A binder for this site on a deaminase from a Nanoarchaeota archaeon has to satisfy several kinds of chemistry at once. The target presents a strand with exposed backbone polar groups, a nonpolar patch where that strand meets a helix, and a rim of charged side chains. Covering such a surface displaces water, so polar groups that become buried generally need new partners. All structures and binding effects described here are computational predictions, not experimental measurements.

The target sequence is: MTDEQLMEKAIEQAHKSNEPLKCGAVIAKNGDILAKAFNSQRDSNDATAHAEIKAIRGAAQLLGNKNLTDCVIYCTSEPRVMCLGAIAFADIRKIVIGSTLSEITSDDNHIDIDVDYFVSKLPRKIEVIKGFLKGECDKINKV

The binder, an 83-residue miniprotein, starts as: GPLDKEAAKEYFKTPDGKNFRESIEIYLEYTDIDDKEFAKTVVRRGVEFAERKAKEKGKKISEKLKRGLSSFLEEKLEEKMSQ

Folding the sequences together gives this model.
Amino acid sequence: MTDEQLMEKAIEQAHKSNEPLKCGAVIAKNGDILAKAFNSQRDSNDATAHAEIKAIRGAAQLLGNKNLTDCVIYCTSEPRVMCLGAIAFADIRKIVIGSTLSEITSDDNHIDIDVDYFVSKLPRKIEVIKGFLKGECDKINKV
Amino acid sequence: GPLDKEAAKEYFKTPDGKNFRESIEIYLEYTDIDDKEFAKTVVRRGVEFAERKAKEKGKKISEKLKRGLSSFLEEKLEEKMSQ
Repeated sequence: MTDEQLMEKAIEQAHKSNEPLKCGAVIAKNGDILAKAFNSQRDSNDATAHAEIKAIRGAAQLLGNKNLTDCVIYCTSEPRVMCLGAIAFADIRKIVIGSTLSEITSDDNHIDIDVDYFVSKLPRKIEVIKGFLKGECDKINKV
Repeated sequence: GPLDKEAAKEYFKTPDGKNFRESIEIYLEYTDIDDKEFAKTVVRRGVEFAERKAKEKGKKISEKLKRGLSSFLEEKLEEKMSQ
């Protein structure tokens, strides 16, 4: 599958979310989907039930490996710092992002750490693509 | 077949088979299986999981076991997809 097709699958996931801010994520290896998820914090009684966290957990189980080095994560929305930490700990080297944080939220609970700042603090490079299918991703949370 | 299912049953009694089954249950908790093409990829990857665990111990899994695990995964994923 292409990067566009993989992000389209992440968008489909986001639309399944019942959260006020809907997010979808896909993890792929060599263009094959390993995991796809949507956020469910309230439905799961789990503040950490972000799309990215669920997708990382799924992909690691299917591969039988905590390290996802050769995987790409597709996020409809820029991951928050918790999810960036999980992505880094999973050894994921490429992140494809639709909507950026400046376009998603500015609430008081926002942690002001964007993806570029976070990655700049890592000892290794993570490739970050922002604005991928941005028009489609921005529509997910618009009325 | 019956022999394929028996091979899977015996495997599930082993530490590797218990780990396989647990890993699939956790996978299904976090991953949305929503179409048949994705389900086919999951079956193939699940059998590869069992092969890797055996290879780490210098072993191979039988063709009967591969078919038994494929059938187990297909049934599990069909149940999940039917909600």

Its second and third helices lie against the target, and the loop between them meets the strand. Each round mutates the parent sequence, meaning the best design so far, and is judged against it.

The first round makes Arg44Glu, reversing a charge in the binder's third helix that pairs with target Asp32. Were the binder to take on this mutation, the predicted result would be essentially no change in binding. Glu44 finds no lasting partner, which suggests that the salt bridge contributes little, as is common for ion pairs exposed to water. The parent is kept.

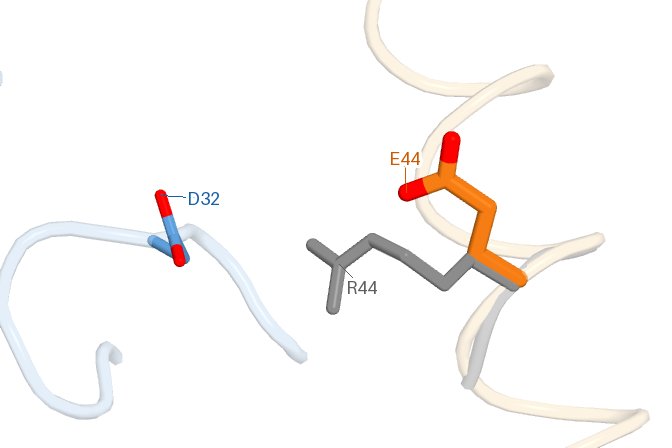
Arg44Glu near target Asp32, with the old side chain gray, the new one orange and target residues blue. Only one of the repeated predictions is pictured each time, with dashes for its possible hydrogen bonds; only those that persist from model to model count as bonds in the text.

Round two combines Tyr27Met/Thr31Val/Arg45Ile. Binder Tyr27 hydrogen-bonds to the backbone of target Leu34 and rests on Gly58 and Leu62, while Thr31 touches target Ala35. Arg45 lies over target Leu34 and Leu62, between the attraction of Asp32 and the repulsion of Lys29. Under these mutations, the modelled interaction is largely undisturbed, and the parent stays. The hydrogen bond and Arg45's charge interactions disappear, but the nonpolar contacts survive and Val31 also reaches target Gly58. Extra packing may offset the lost polar bonds.

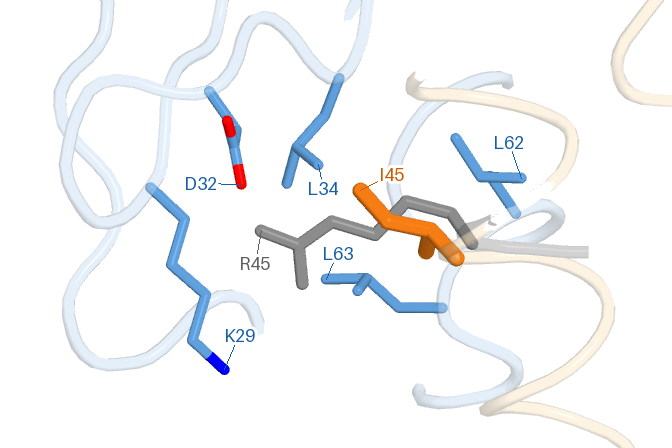
Arg45Ile with target Lys29, Asp32, Leu34, Leu62 and Leu63.

Next, Thr31Met lengthens the binder loop residue that touches target Ala35. This mutation is predicted to disfavor complex formation and is dropped. Met31 still meets Ala35, but binder Tyr30 loses target Lys54, and binder Asp32 loses its hydrogen bond and packing with target Gln13. A long side chain here seems to push its neighbors out of place.

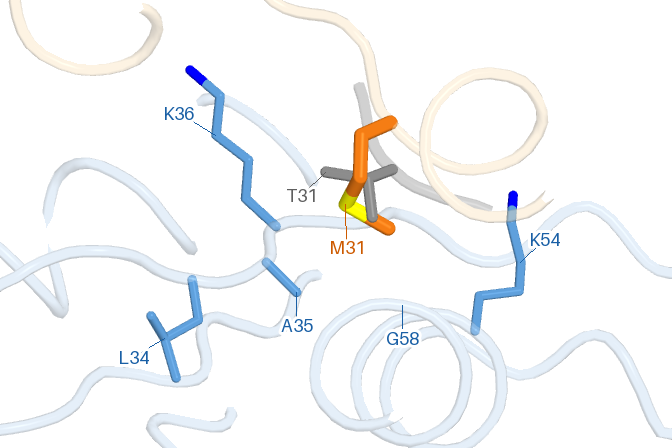
Thr31Met among target Leu34, Ala35, Lys36, Lys54 and Gly58.

In round four, Asp34Gly removes a binder carboxylate that lies near target Glu12, hydrogen-bonds to Gln13 and forms salt bridges with Lys16 and Lys36. Predicted affinity is compromised, so the aspartate stays. Gly34 only grazes the lysines. Their attraction probably outweighed the repulsion from Glu12, and glycine may also loosen the loop.

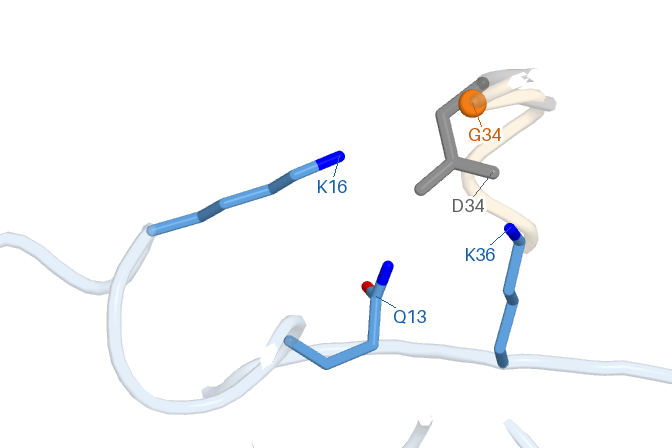
Asp34Gly beside target Gln13, Lys16 and Lys36.

Tyr30Val then shrinks a residue of the binder's second helix that leans on target Lys54 and Arg57. Carrying this mutation, the binder forms a predicted interaction that roughly matches the parent's, and the parent continues. Valine touches the same residues, so a modest nonpolar group against their long side chains appears sufficient.

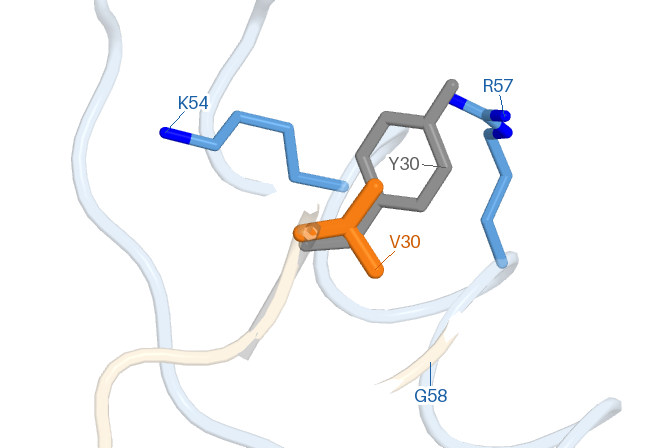
Tyr30Val against target Lys54, Arg57 and Gly58.

Round six introduces Thr31Tyr/Phe38Trp/Val42Ile. Binder Thr31 touches target Ala35, Phe38 covers target Ile33, Leu34 and Lys36, and Val42 just brushes target Leu62. Were the binder to adopt all three, the predicted result would be a large loss of binding, and they are discarded. The complex cannot be modelled reliably. Every side chain grows, so crowding is plausible, but no single mutation can be blamed.

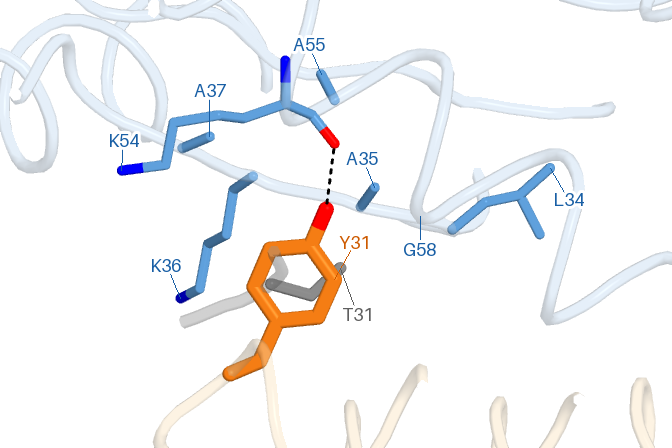
Thr31Tyr with target Leu34 through Ala37, Lys54, Ala55 and Gly58.

Asp32Trp alters a binder loop residue that hydrogen-bonds and packs with target Gln13, pairs with Lys16, and bonds backbone to backbone with Lys36. Due to this mutation, the computed interaction is severely undermined, and the aspartate is retained. No trustworthy arrangement of the chains emerges. Tryptophan cannot form the salt bridge, and its bulk may pull the loop away from the strand.

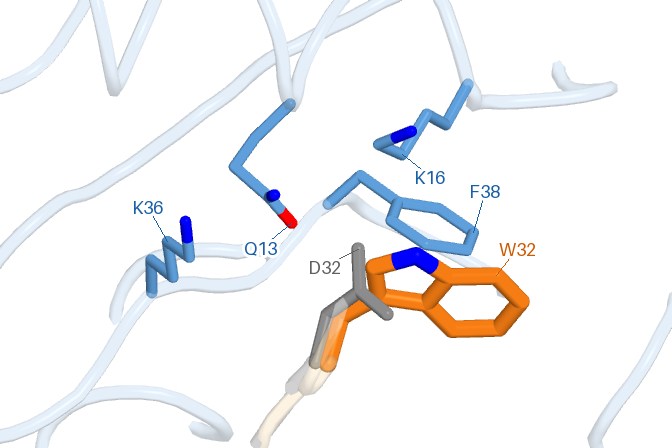
Asp32Trp near target Gln13, Lys16, Lys36 and Phe38.

Round eight tries Ser23Asn/Asp35Trp/Gly46Val. Binder Ser23 hydrogen-bonds to target Gln61, Asp35 pairs with target Lys36, and Gly46 lies at the fringe of target Leu62. The combination is predicted to strongly disfavor complex formation and is set aside. With no dependable model of the complex, the cause is uncertain. Removing a loop charge and forcing valine into a glycine's space are both candidates.

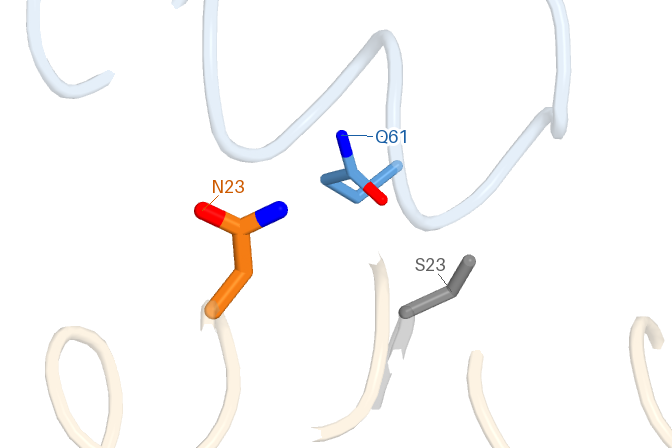
Ser23Asn beside target Gln61, with the variant laid onto the earlier design's pose.

In round nine, Arg45Tyr replaces the binder arginine that covers target Leu34 and Leu62, pairs with Asp32 and sits near Lys29. Predicted affinity is greatly improved, and this variant becomes the parent sequence. Tyr45 hydrogen-bonds to target Asp32 and lies against Asp32, Leu34, Leu62 and Leu63, while binder Thr41 also comes to touch that aspartate. The repulsion from Lys29 is gone, but isoleucine removed it too, in a combination that gained nothing. The ring's broader coverage of the leucines, perhaps helped by its hydroxyl, is the likelier explanation.

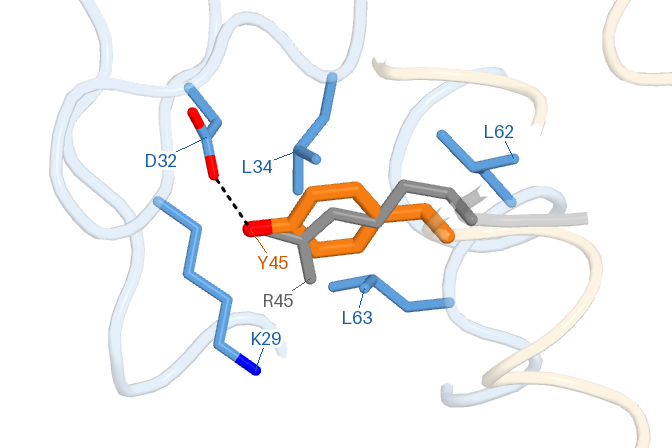
Arg45Tyr with target Lys29, Asp32, Leu34, Leu62 and Leu63.

Tyr30Glu/Phe38Leu replaces the binder's rings against target Lys54 and Arg57 and against target Ile33, Leu34 and Lys36, respectively. Carrying both, the binder is expected to interact more weakly than the parent, which is kept. Glu30 touches the same basic residues but forms no salt bridge, and Leu38 no longer reaches target Leu34. Either an unpaired charge or thinner coverage of the strand could be responsible.

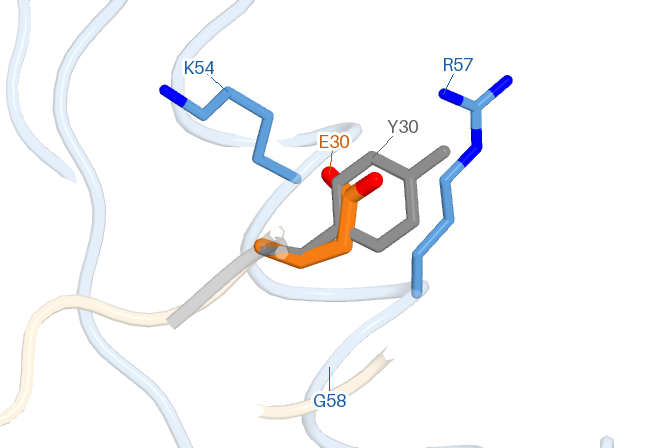
Tyr30Glu against target Lys54, Arg57 and Gly58.

Round eleven, Phe49Tyr, adds a hydroxyl to the binder ring resting on target Leu63 and Gly64. Were the binder to take it on, predicted binding would be about the same, so phenylalanine remains. The ring keeps its contacts, and the hydroxyl, finding no partner on the target, presumably faces water.

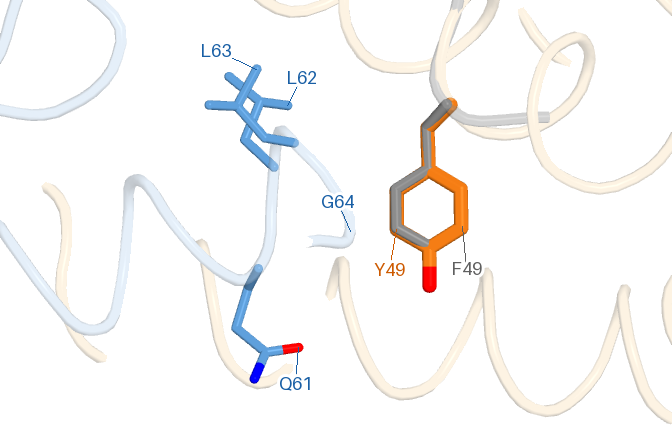
Phe49Tyr beside target Gln61, Leu62, Leu63 and Gly64.

Phe38Ile/Arg44His/Lys53Glu changes the binder's third helix. Phe38 covers target Ile33, Leu34 and Lys36, Arg44 pairs with target Asp32, and Lys53 hydrogen-bonds to the backbone of target Gly64. Due to these mutations, the modelled interaction is undermined, and none is kept. Ile38 trades target Leu34 for Ala35, while His44 and Glu53 make no sustained contact. Because the Arg44 salt bridge was dispensable earlier, positions 38 and 53 are the likelier causes.

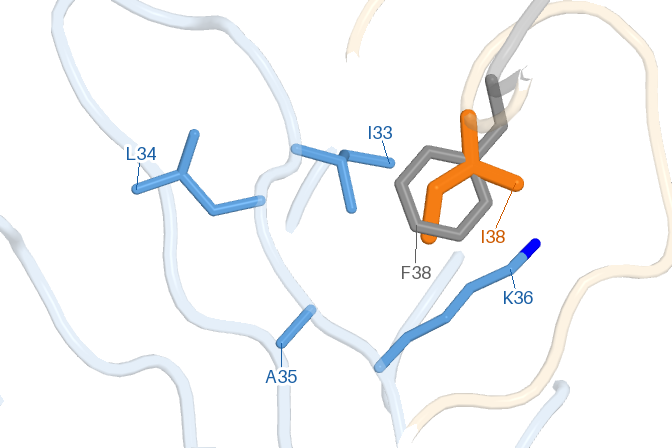
Phe38Ile over target Ile33, Leu34, Ala35 and Lys36.

Round thirteen brings Ile26Thr/Thr31Ser/Phe38His. Binder Ile26 touches target Gln61, Thr31 touches target Ala35, and Phe38 again covers target Ile33, Leu34 and Lys36. This set is predicted to favor complex formation, and all three mutations enter the parent sequence. Thr26 still meets Gln61, and Ser31 keeps Ala35 while hydrogen-bonding to the backbone of target Lys36. His38 lies against Ile33 and Lys36 and hydrogen-bonds to the backbone of Ile33 and Leu34. Satisfying the strand's polar groups probably helps, although the credit cannot be divided among the mutations.

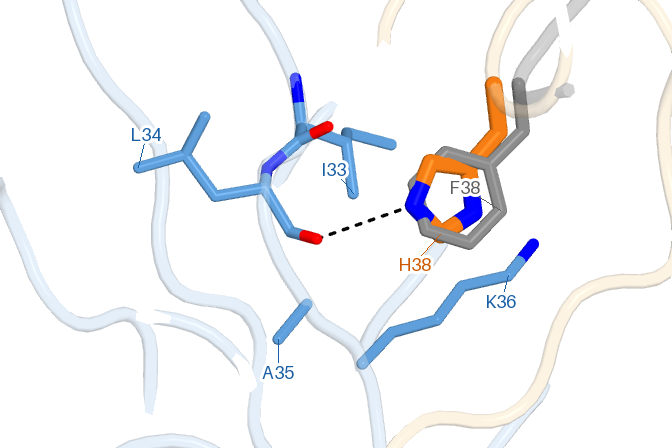
Phe38His over target Ile33, Leu34, Ala35 and Lys36.

Asp35Glu next extends the binder carboxylate paired with target Lys36. Predicted affinity is essentially unaltered, and the parent stands. Glu35 keeps that salt bridge and adds another with target Lys9, but it also approaches target Glu12. The new attraction and repulsion may cancel.

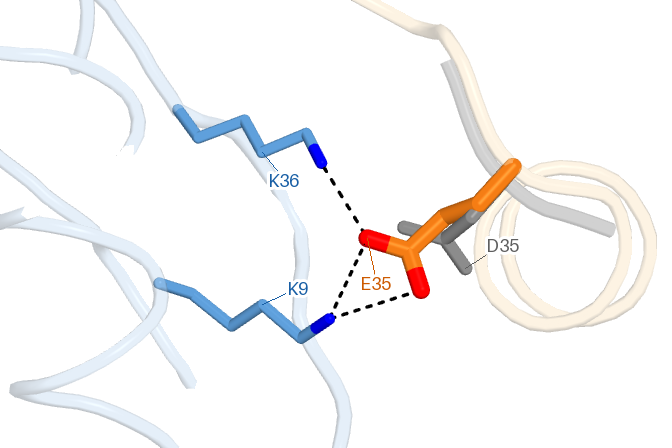
Asp35Glu near target Lys9 and Lys36.

Round fifteen tests Asp35Ser/Val42Ile/Arg44Glu. Binder Asp35 and Arg44 form salt bridges with target Lys36 and Asp32, respectively, and Val42 now rests on target Leu62. Carrying these mutations, the binder forms a weaker predicted interaction than the parent, so they are rejected. Both salt bridges vanish, Ile42 stays on Leu62, and binder His38 loses its hydrogen bond to target Leu34. Arg44Glu alone was tolerated in an earlier parent, which points tentatively to the lost charge at 35 or the added bulk at 42.

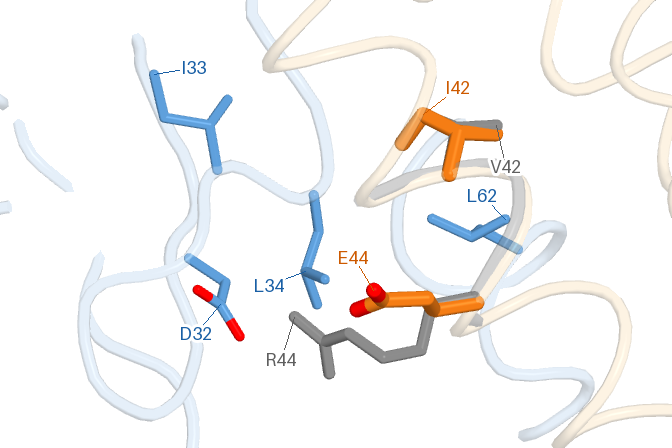
Val42Ile and Arg44Glu with target Asp32, Ile33, Leu34 and Leu62.

Ser31Tyr enlarges the binder residue that touches target Ala35 and bonds to the backbone of Lys36. Were the binder to accept it, the predicted result would be a loss of binding, so serine stays. Tyr31 gives up the Lys36 bond and reaches target Lys54 and Gly58, packing against them and hydrogen-bonding to their backbone. However, binder Tyr30 loses target Lys54 and Arg57, and binder Asp32 loses its hydrogen bond to target Gln13. As with methionine, a large residue here seems to displace its neighbors.

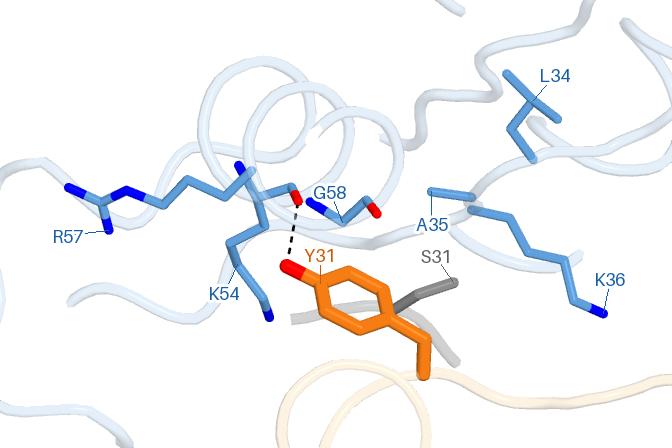
Ser31Tyr among target Leu34, Ala35, Lys36, Lys54, Arg57 and Gly58.

In round seventeen, Tyr30Leu revisits the binder ring on target Lys54 and Arg57. With leucine, the computed interaction is largely undisturbed, and the parent is unchanged. Leu30 keeps those contacts and adds target Gly58, while binder Tyr45 loses touch with target Asp32. Like valine, leucine suggests that position 30 needs no ring, and the Tyr45 hydrogen bond may not be essential either.

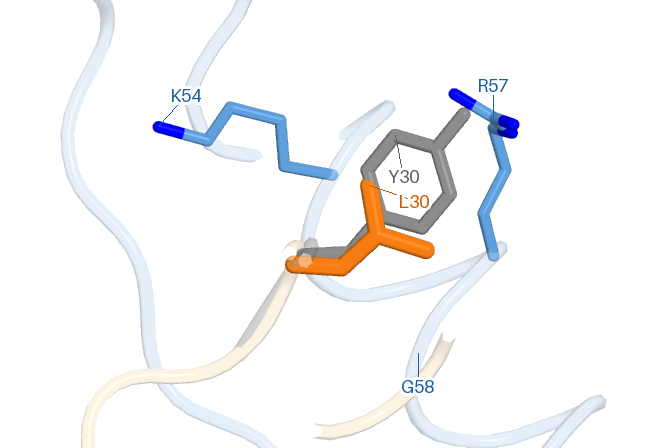
Tyr30Leu against target Lys54, Arg57 and Gly58.

Round eighteen makes Thr41Asn/Leu77Thr. Binder Thr41 touches target Asp32, whereas Leu77, in the fourth helix, has no consistent contact with the target. The pair is predicted to favor complex formation and is carried forward. Asn41 stays against Asp32 and adds a hydrogen bond to the backbone of target Ile33, and binder His38 now also packs against target Leu34. Thr77 remains off the interface. The new backbone bond is the natural explanation, but an indirect effect of Thr77 cannot be excluded.

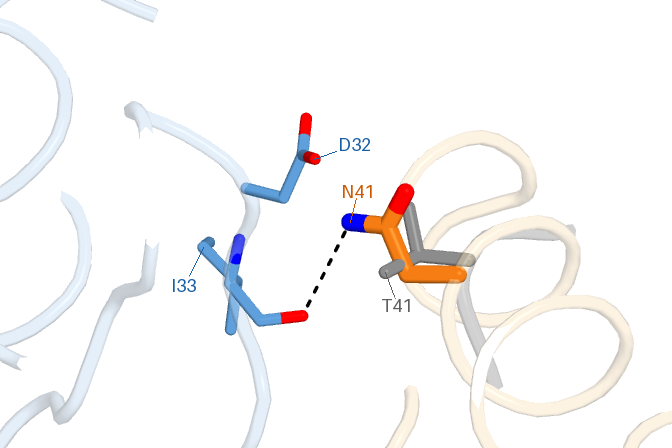
Thr41Asn beside target Asp32 and Ile33.

The best design overall carries Ile26Thr/Thr31Ser/Phe38His/Thr41Asn/Arg45Tyr/Leu77Thr. It is predicted to bind far better than the starting design, through a confidently modelled interface.

Its sequence is: GPLDKEAAKEYFKTPDGKNFRESIETYLEYSDIDDKEHAKNVVRYGVEFAERKAKEKGKKISEKLKRGLSSFLEEKTEEKMSQ

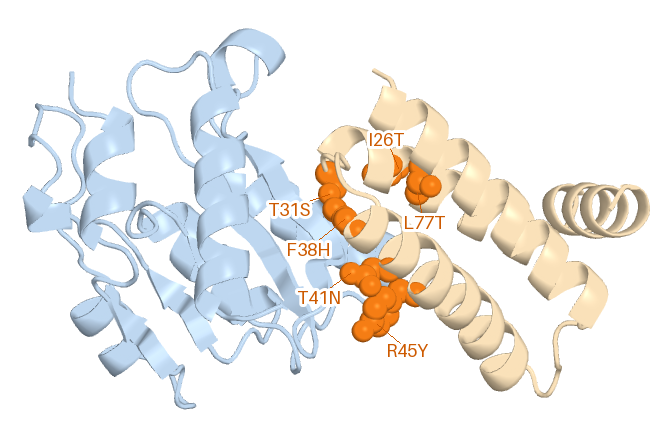
The whole final complex, with the target pale blue, the binder pale orange and side chains that differ from the start as orange spheres.

For this target, the predictions favor a binder that covers the leucine patch and offers hydrogen bonds to the neighboring strand. The clearest gain comes from tyrosine at binder position 45, spread over target Leu34, Leu62 and Leu63, with Tyr27, Val42 and a ring at 49 extending the cover. Along the backbone of target Ile33 to Lys36, compact polar side chains are favored, namely Ser31, His38 and Asn41, although each arrived alongside other mutations. The binder's loop should stay acidic toward target Lys16 and Lys36, with aspartate at 32 and 34 and probably either acid at 35.

The edges appear more forgiving: position 30 accepts valine, leucine or tyrosine, and the salt bridge at 44 seems optional. The predictions argue against large side chains at binder positions 31 and 32, against stripping charge from the loop, and against gaining contacts at one position by displacing those beside it.